Side-chain swaps in a minibinder against FliT

A phenylalanine stands out from a helical face of FliT, a flagellar protein from Brevibacillus. Around it lies a long nonpolar surface bordered by charged residues, mostly glutamates, and this is the site for a 91-residue minibinder.

Target sequence: MAEKNQMENLENLENLENLFRQLLSISLEWEQAVLQDDADPDLWINILEKREQVIEQISGEMKAGTAVQEEWTKQYLEPVFELNRRLLPIMEEKKENLSDKMNQVQRSKTVNNQYLGYRAAAYGAFFDTKK

Starting binder sequence: MSELTITFEARVLVDPDDPDPLGEILLRMAQRLVRFVADILRALLESNGRDDWEVVVEREVEDYEEPDPADPGGLYRVRRYRFTIRVRPRQ

In silico complex, binder last:
Amino acid sequence: MAEKNQMENLENLENLENLFRQLLSISLEWEQAVLQDDADPDLWINILEKREQVIEQISGEMKAGTAVQEEWTKQYLEPVFELNRRLLPIMEEKKENLSDKMNQVQRSKTVNNQYLGYRAAAYGAFFDTKK
Amino acid sequence: MSELTITFEARVLVDPDDPDPLGEILLRMAQRLVRFVADILRALLESNGRDDWEVVVEREVEDYEEPDPADPGGLYRVRRYRFTIRVRPRQ
């Protein structure tokens, strides 16, 4: 019984570190998608969904009692932080460029639909996080 | 131990016809990452016995309007989210 618990604990630690490696690997994949010349929002969404799944698995392992090792912050989290900090302005620039391109196309075809901006306020309430 | 501050930002253009998919990506990314980082920092403080320190997450939301550069007299609404994680001595 005690040997089985030790083997399970060691396996859980190895699995958790593999999840942190996956987190960094997915973040590097996300960087490549953000930096590619033609913005591909479907690709961005797909990679972020993979990343969210890994984050939830890590959180679940922590809730179940597997201990995060302090050295993993420098090995995995700091690179992820730096990637997100560098990529946010790049994503915002590409977001503005896509919006400008869509507005020009929509202006020639569907100008009337763009005129009703006031409904957007209800949309913002959808993103209110209570947790 | 020194205080630590980490900030994440996202901007959402509020389009009456469609969600802003890039803004949704940034917001979802920021919300999930902020919660995750805070949870890891809390777990590390606990495992090191630092109950004299705390992790605080703050969210700021600002709504404002910007001129649409492609449409004179047109405006579009921007919602900016700023998430701040602070690790500081417990008050």

Every complex here is a computed model, and every outcome is a prediction drawn from such models, with nothing measured.

That phenylalanine, target Phe81, meets binder Ile6 from the first strand and Val37 from the first helix, which supplies most of the starting contacts. Each step makes one or two swaps in the parent, the best design so far, and they carry forward only if the variant ranks higher. Swaps always refer to the binder.

Step 1. On the binder helix, Arg28 forms a salt bridge with target Glu52, and Phe36 rests against target Leu23, Ile55 and Ile58. What does R28N+F36L do?

Result: The variant ranks far lower, and the model cannot place it reliably. Losing a charge pair and shrinking a nonpolar anchor could both contribute.

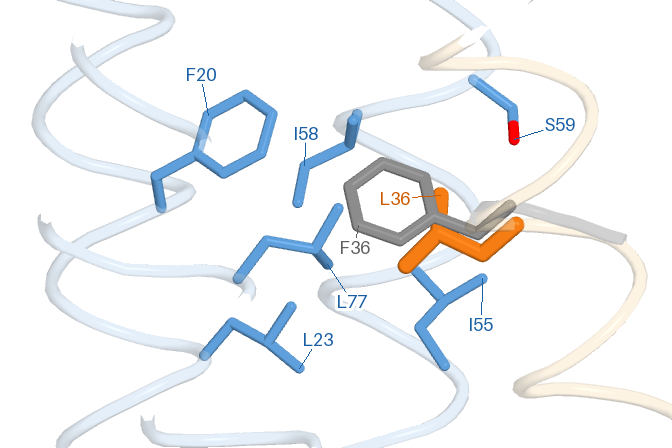
F36L near target Leu23, Ile55 and Ile58, with the old side chain gray, the new one orange and target residues blue. The close-ups each come from a single predicted structure, whose polar contacts are dashed; the text goes by what most predictions agree on, which may be fewer bonds.

Step 2. Binder Leu44, late in the helix, lies against target Val68 and Glu70. How does L44A fare?

Result: The modelled interaction gets weaker. Ala44 only grazes target Val68 and Thr73, and the binder shifts, bringing its Arg11 against target Glu92. A methyl group seems too short to cover this patch.

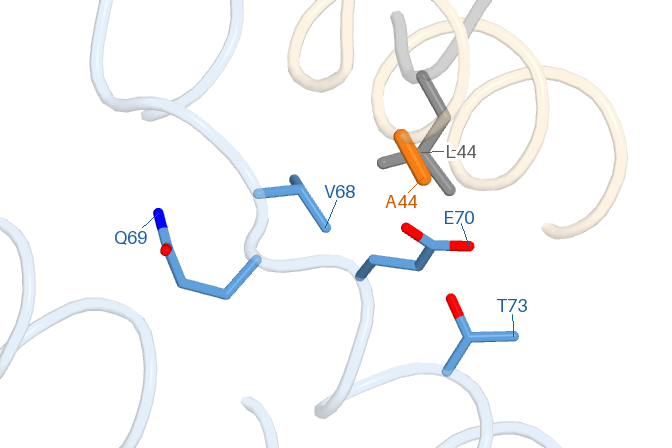
L44A beside target Val68, Glu70 and Thr73.

Step 3. Ile40 of the binder helix nestles among target Phe20, Met62 and Leu77. What follows from I40E?

Result: It is predicted to diminish binding sharply, and no dependable arrangement of the complex emerges. The likely cost is stripping water from a carboxylate in a pocket that offers no countercharge.

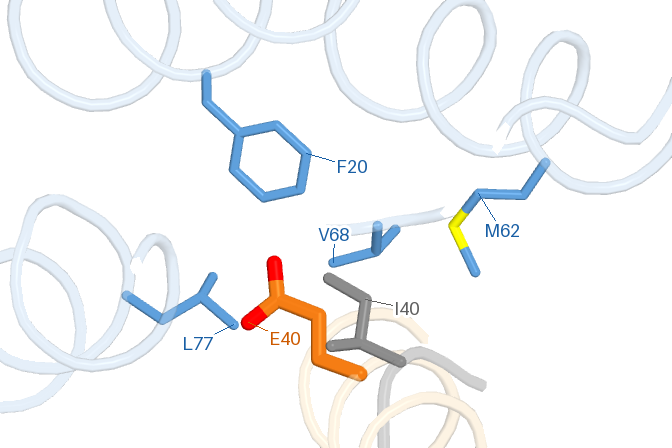
I40E, laid onto the parent's pose, among target Phe20, Met62 and Leu77.

Step 4. Binder Pro16 sits in a loop with no lasting target contact, while Met29 on the helix touches target Leu48. Where does P16D+M29L rank?

Result: About level with the parent, which stays. In a shifted pose, binder Asp16 remains free of steady contact and Leu29 meets target Leu48 and Glu52. Leucine appears to be a fair nonpolar substitute here.

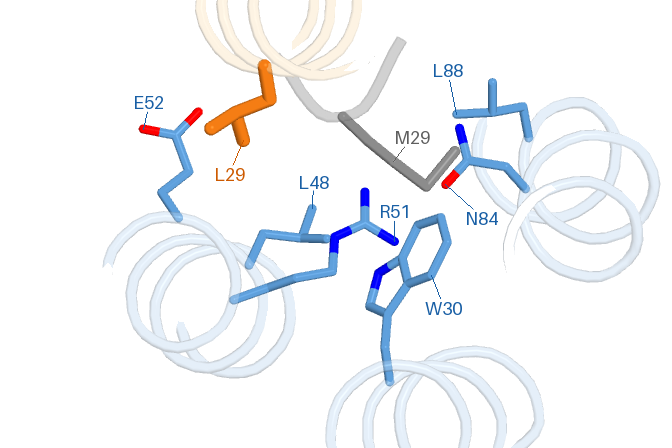
M29L near target Leu48, Arg51 and Glu52.

Step 5. Binder Glu9, on the first strand, brushes target Leu88, and binder Phe36 covers target Leu23, Ile55 and Ile58. What happens with E9V+F36V?

Result: The modelled interaction gets much weaker. Val9 still brushes Leu88, but Val36 keeps only Ile55, and the binder moves so that its Leu44 reaches target Gln69. The missing ring is the likelier cause, though the swaps are not separated.

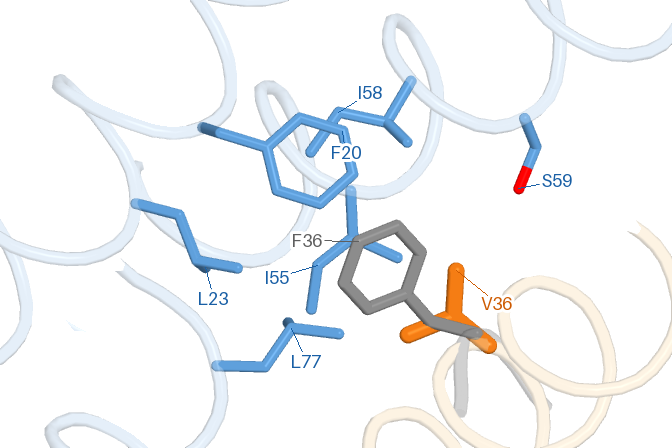
F36V facing target Leu23, Ile55 and Ile58.

Step 6. Pro69, in a binder loop, makes glancing contact with target Asp100. How does P69V compare?

Result: It ranks higher and becomes the parent. Val69 touches Asp100 just as lightly, so the local contacts do not explain the gain. The pose changes and binder Arg11 settles against target Glu92, perhaps because removing proline lets the loop relax.

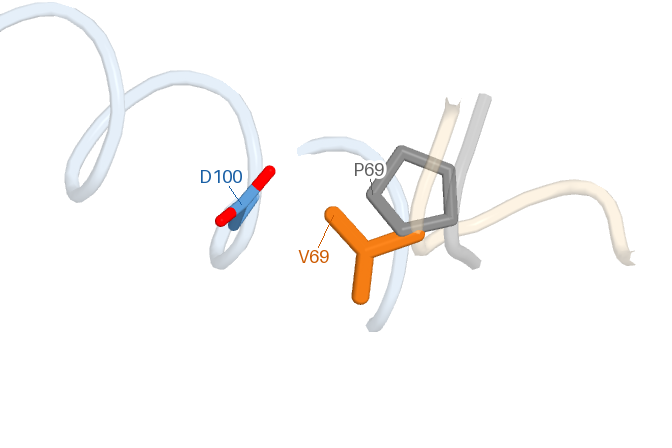
P69V next to target Asp100.

Step 7. Binder Arg11, on the first strand, now leans on target Glu92 and forms a salt bridge with it, while binder Leu44 meets target Val68 and Glu70. What comes of R11Y+L44W?

Result: The pair ranks far lower, with no trustworthy placement on the target. Tyrosine gives up the positive charge and tryptophan adds considerable bulk, and either might be responsible.

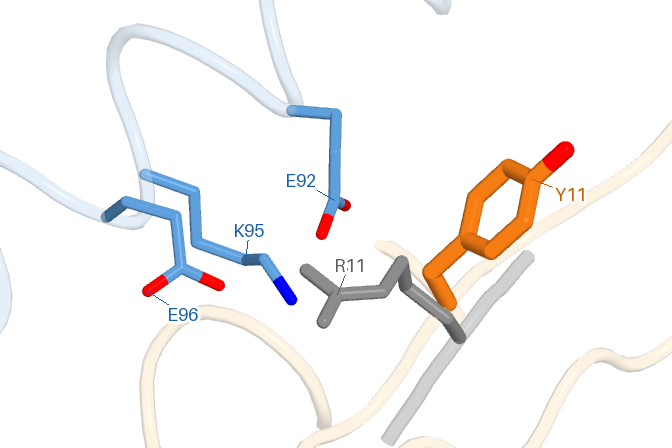
R11Y near target Glu92, Lys95 and Glu96.

Step 8. Binder Ile40 occupies the pocket formed by target Phe20, Met62 and Leu77. What is the effect of I40S?

Result: The swap is predicted to diminish binding. Ser40 scarcely reaches Met62 and Leu77. As the binder shifts, its Phe36 picks up target Leu77 and its Leu44 loses target Val68. A small polar group probably leaves this oily pocket underfilled.

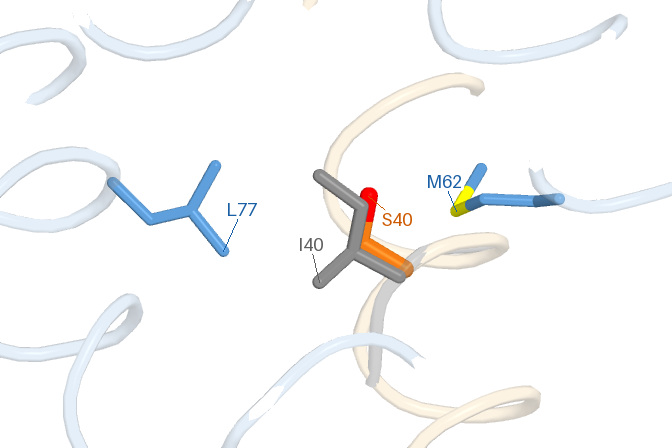
I40S by target Met62 and Leu77, with the parent laid onto the new pose.

Step 9. Binder Arg11 pairs with target Glu92, and Arg32 on the binder helix pairs with target Glu52. How does R11T+R32N turn out?

Result: Far lower in rank. Thr11 has backbone hydrogen bonds to target Glu92 and Lys95, and Asn32 only skims Glu52. The repositioned binder adds contacts from Phe36 to target Leu77 and from Ile40 to target Val68, but these apparently cannot replace the salt bridges.

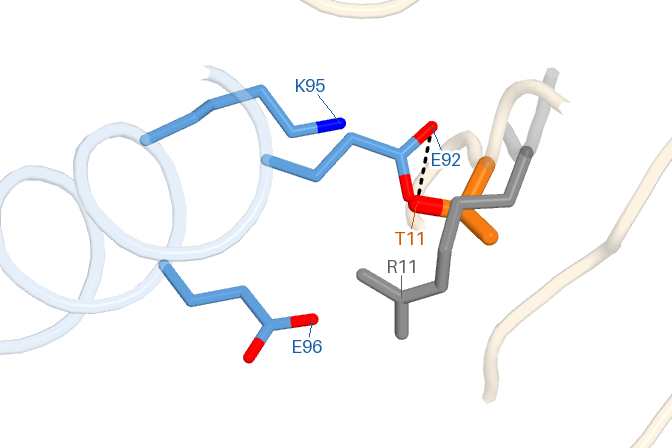
R11T alongside target Glu92, Lys95 and Glu96.

Step 10. Binder Ile6 rests on target Phe81, and Asp39 on the binder helix lightly touches target Met62. What does I6L+D39N do?

Result: The modelled interaction gets stronger, and both swaps carry forward. Each position keeps its partner, but the pose adjusts. Binder Phe8, Leu33 and Ile40 gain target Arg85, Val80 and Val68 respectively, while binder Val37 loses Phe81 and Ile40 loses target Phe20. A better fit on Phe81 or less negative charge near an acidic target could account for it.

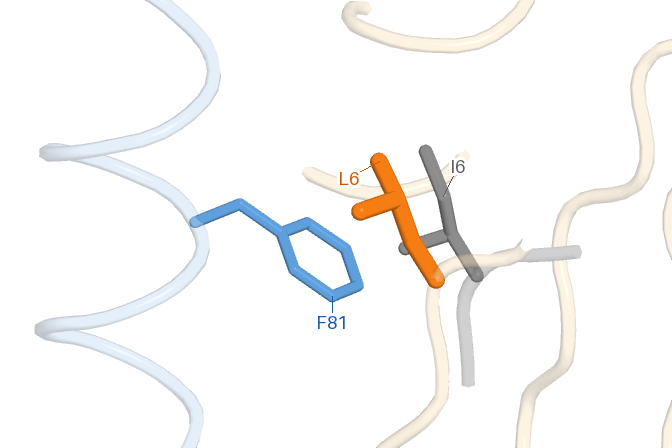
I6L against target Phe81.

Step 11. On the binder helix, Leu26 contacts target Met91, and Leu44 spans target Val68, Gln69 and Glu70. Where does L26Y+L44V land?

Result: Predicted binding is essentially unchanged, so the parent is kept. Tyr26 adds target Trp44 and Leu48, while Val44 gives up Gln69. Binder Leu4, Val37 and Leu41 gain contacts, and binder Leu33 loses target Val80. Gains and losses may cancel, or both swaps may be neutral.

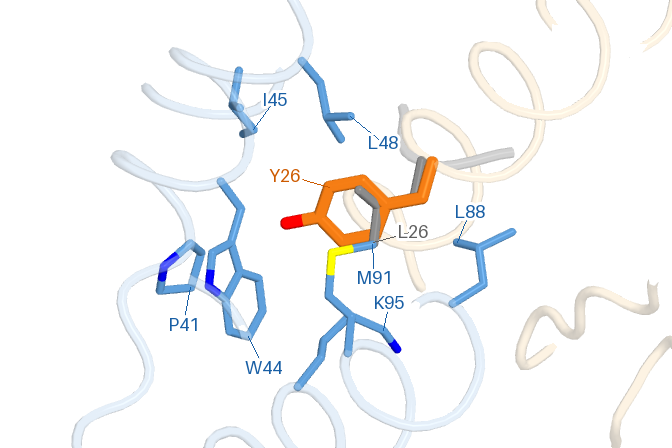
L26Y among target Trp44, Leu48 and Met91.

Step 12. With binder Leu44 still lying across target Val68, Gln69 and Glu70, what does L44W do alone?

Result: It is predicted to diminish binding greatly. Trp44 retains only Glu70, and in the altered pose binder Phe8 gains target Asn84 as binder Leu33 leaves target Val80. The indole is probably too large to sit where leucine does, which could also account for step 7.

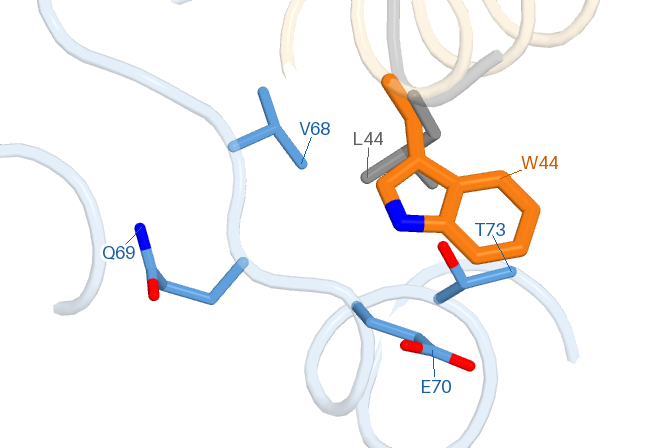
L44W beside target Val68, Gln69 and Glu70.

Step 13. Binder Leu26 touches target Met91, and binder Leu44 covers the target from Val68 to Glu70. How about L26V+L44S?

Result: This variant ranks far below the parent. Val26 holds on to Met91, but Ser44 hardly reaches Glu70, and binder Leu33 loses target Val80. Taken with the alanine result, this suggests that position 44 needs some nonpolar bulk, although Val26 may share the blame.

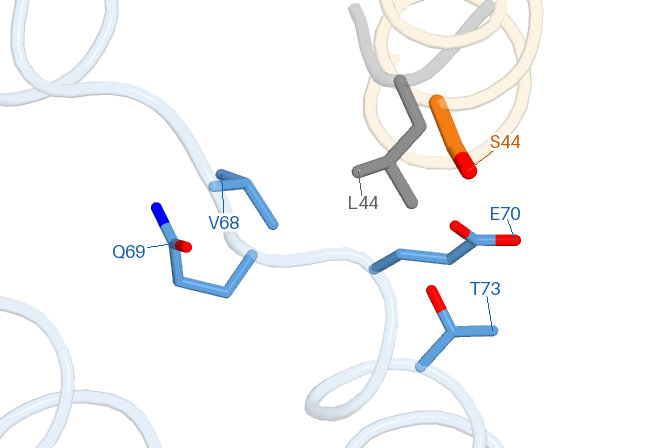
L44S near target Val68, Gln69 and Glu70.

Step 14. Binder Arg11 lies against target Glu92, shares a backbone hydrogen bond with it, and now forms a salt bridge with target Glu96. What follows from R11E?

Result: The modelled interaction gets weaker. The pose moves, and Glu11 puts its negative charge close to that of Glu92. Repulsion in place of attraction is the natural reading.

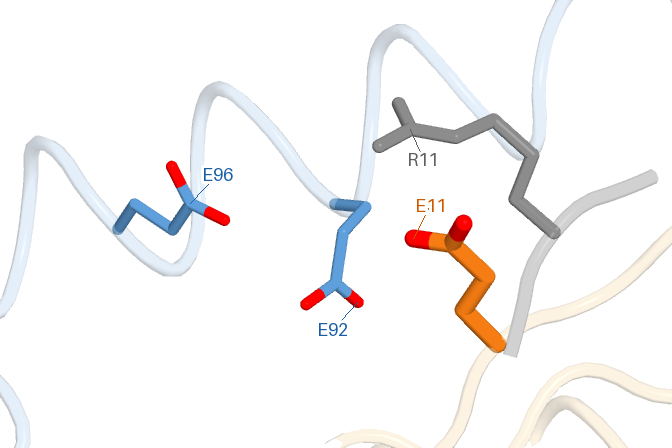
R11E facing target Glu92 and Glu96.

Step 15. Binder Glu9 grazes target Leu88 and Glu92, while binder Arg32 lies along target Glu52 in a salt bridge. How does E9V+R32N fare?

Result: It ranks lower. Val9 has no lasting contact, Asn32 just brushes target Glu52 and Ile55, and the shifted binder's Leu33 loses target Val80. Because Glu9 has so little contact to lose, the broken salt bridge is the more plausible cause, though it is not isolated.

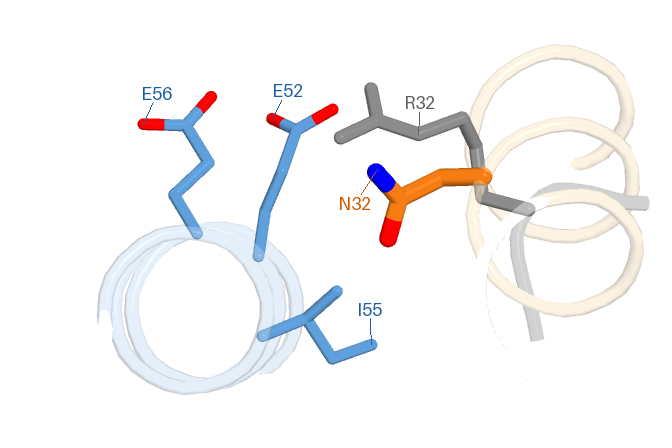
R32N near target Glu52, Ile55 and Glu56.

Step 16. Binder Met29 sits against target Leu48. What happens with M29Y?

Result: The ranking holds about steady, and the swap is not kept. Tyr29 contacts target Leu48, Glu49 and Glu52 and hydrogen-bonds to Glu49, while binder Leu26 gains target Trp44. The added contacts bring no clear benefit, possibly because the new hydrogen bond merely replaces one with water.

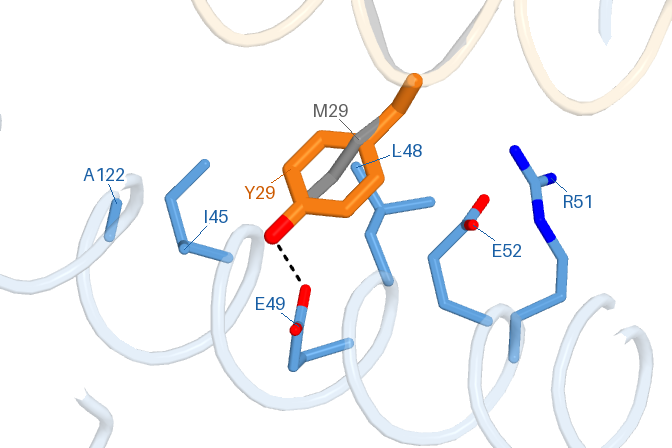
M29Y beside target Leu48, Glu49 and Glu52.

Step 17. Starting again from binder Met29 on target Leu48, what does M29I do?

Result: It is predicted to diminish binding. Ile29 still meets Leu48, binder Ile40 regains target Phe20, and binder Leu33 loses target Val80, so the contacts offer no clear explanation. Since leucine and tyrosine are tolerated, isoleucine's branch next to the backbone may fit this spot in the helix poorly.

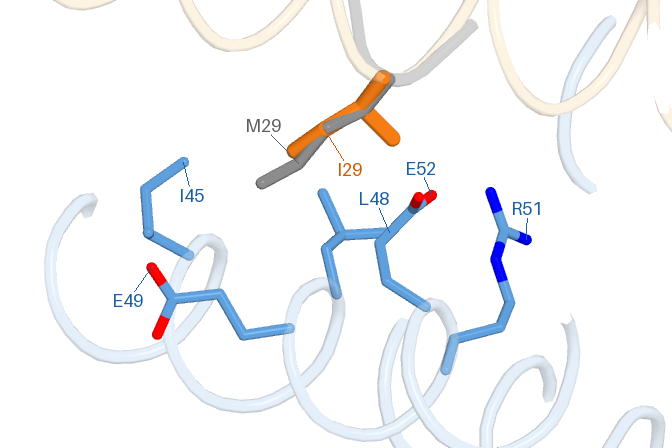
M29I near target Ile45, Leu48 and Glu52.

Step 18. Binder Phe8, on the first strand, lies over target Phe81, Arg85 and Leu88, and binder Ile40 touches target Met62, Val68 and Leu77. Where does F8L+I40V rank?

Result: Higher, and it becomes the parent. Both positions keep their partners, with Leu8 adding target Asn84 and Val40 adding target Phe20. As the pose shifts, binder Val37 gains target Leu77 and Phe81 and binder Leu41 gains Leu77, though binder Leu33 loses target Val80. Slightly smaller nonpolar side chains may together let the helix seat more closely.

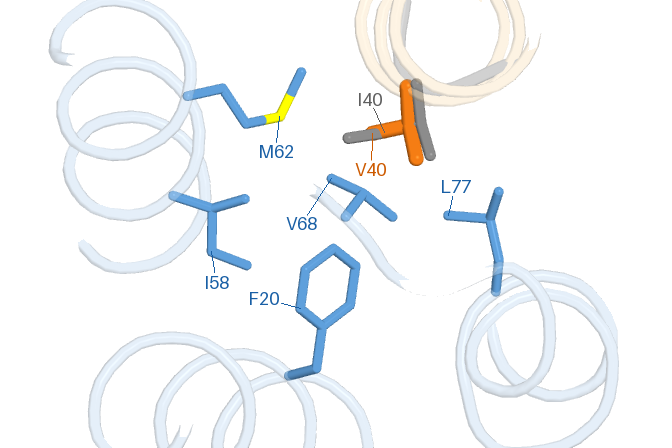
I40V among target Phe20, Met62, Val68 and Leu77.

Step 19. Binder Leu8 meets target Phe81, Asn84, Arg85 and Leu88, and Ala70 in a binder loop skims target Asp100. What comes of L8V+A70L?

Result: The modelled interaction is about as strong as before, and the parent stands. Val8 keeps only Phe81 and Arg85. Leu70 lies against target Asp100, Asn103 and Gln104, with a backbone hydrogen bond to target Arg107. The loop's gain may offset the strand's loss.

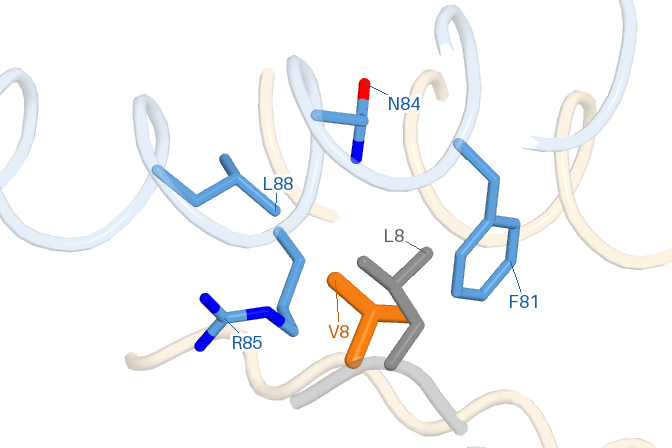
L8V by target Phe81, Asn84, Arg85 and Leu88.

The best design overall comes from step 18. It carries I6L+F8L+D39N+I40V+P69V, ranks far higher than the start and has a confidently predicted interface.

Final binder sequence: MSELTLTLEARVLVDPDDPDPLGEILLRMAQRLVRFVANVLRALLESNGRDDWEVVVEREVEDYEEPDVADPGGLYRVRRYRFTIRVRPRQ

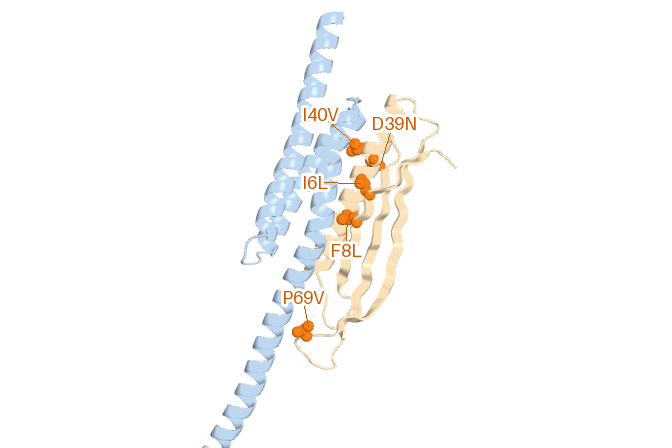
The whole final complex, with the target pale blue, the binder pale orange and side chains that differ from the start as orange spheres.

Against FliT, the predictions favor a helix with a closely fitted nonpolar face, backed by a strand. Binder Phe36 covers target Phe20, Leu23, Ile55 and Ile58, and both paired variants that shrink it rank far lower. Binder position 40 suits valine or isoleucine, and position 44 a medium aliphatic side chain such as leucine. Binder Leu6, Leu8, Leu33, Val37 and Ile85 surround target Phe81. Nearer the start of the helix, binder Leu22, Ile25, Leu26 and Met29 extend the nonpolar face, and position 29 also accepts leucine or tyrosine.

At the edges, the models favor complementary charges: binder Arg11 by target Glu92 and Glu96, and binder Arg32 by target Glu52. Binder Asp20 also pairs with target Lys95, though no swap tests it. The binder choices that the predictions disfavor are an acid at 11, glutamate or serine at 40, isoleucine at 29, and either a tiny or a very bulky side chain at 44. Matching size and charge to each patch appears to matter more than simply adding contacts.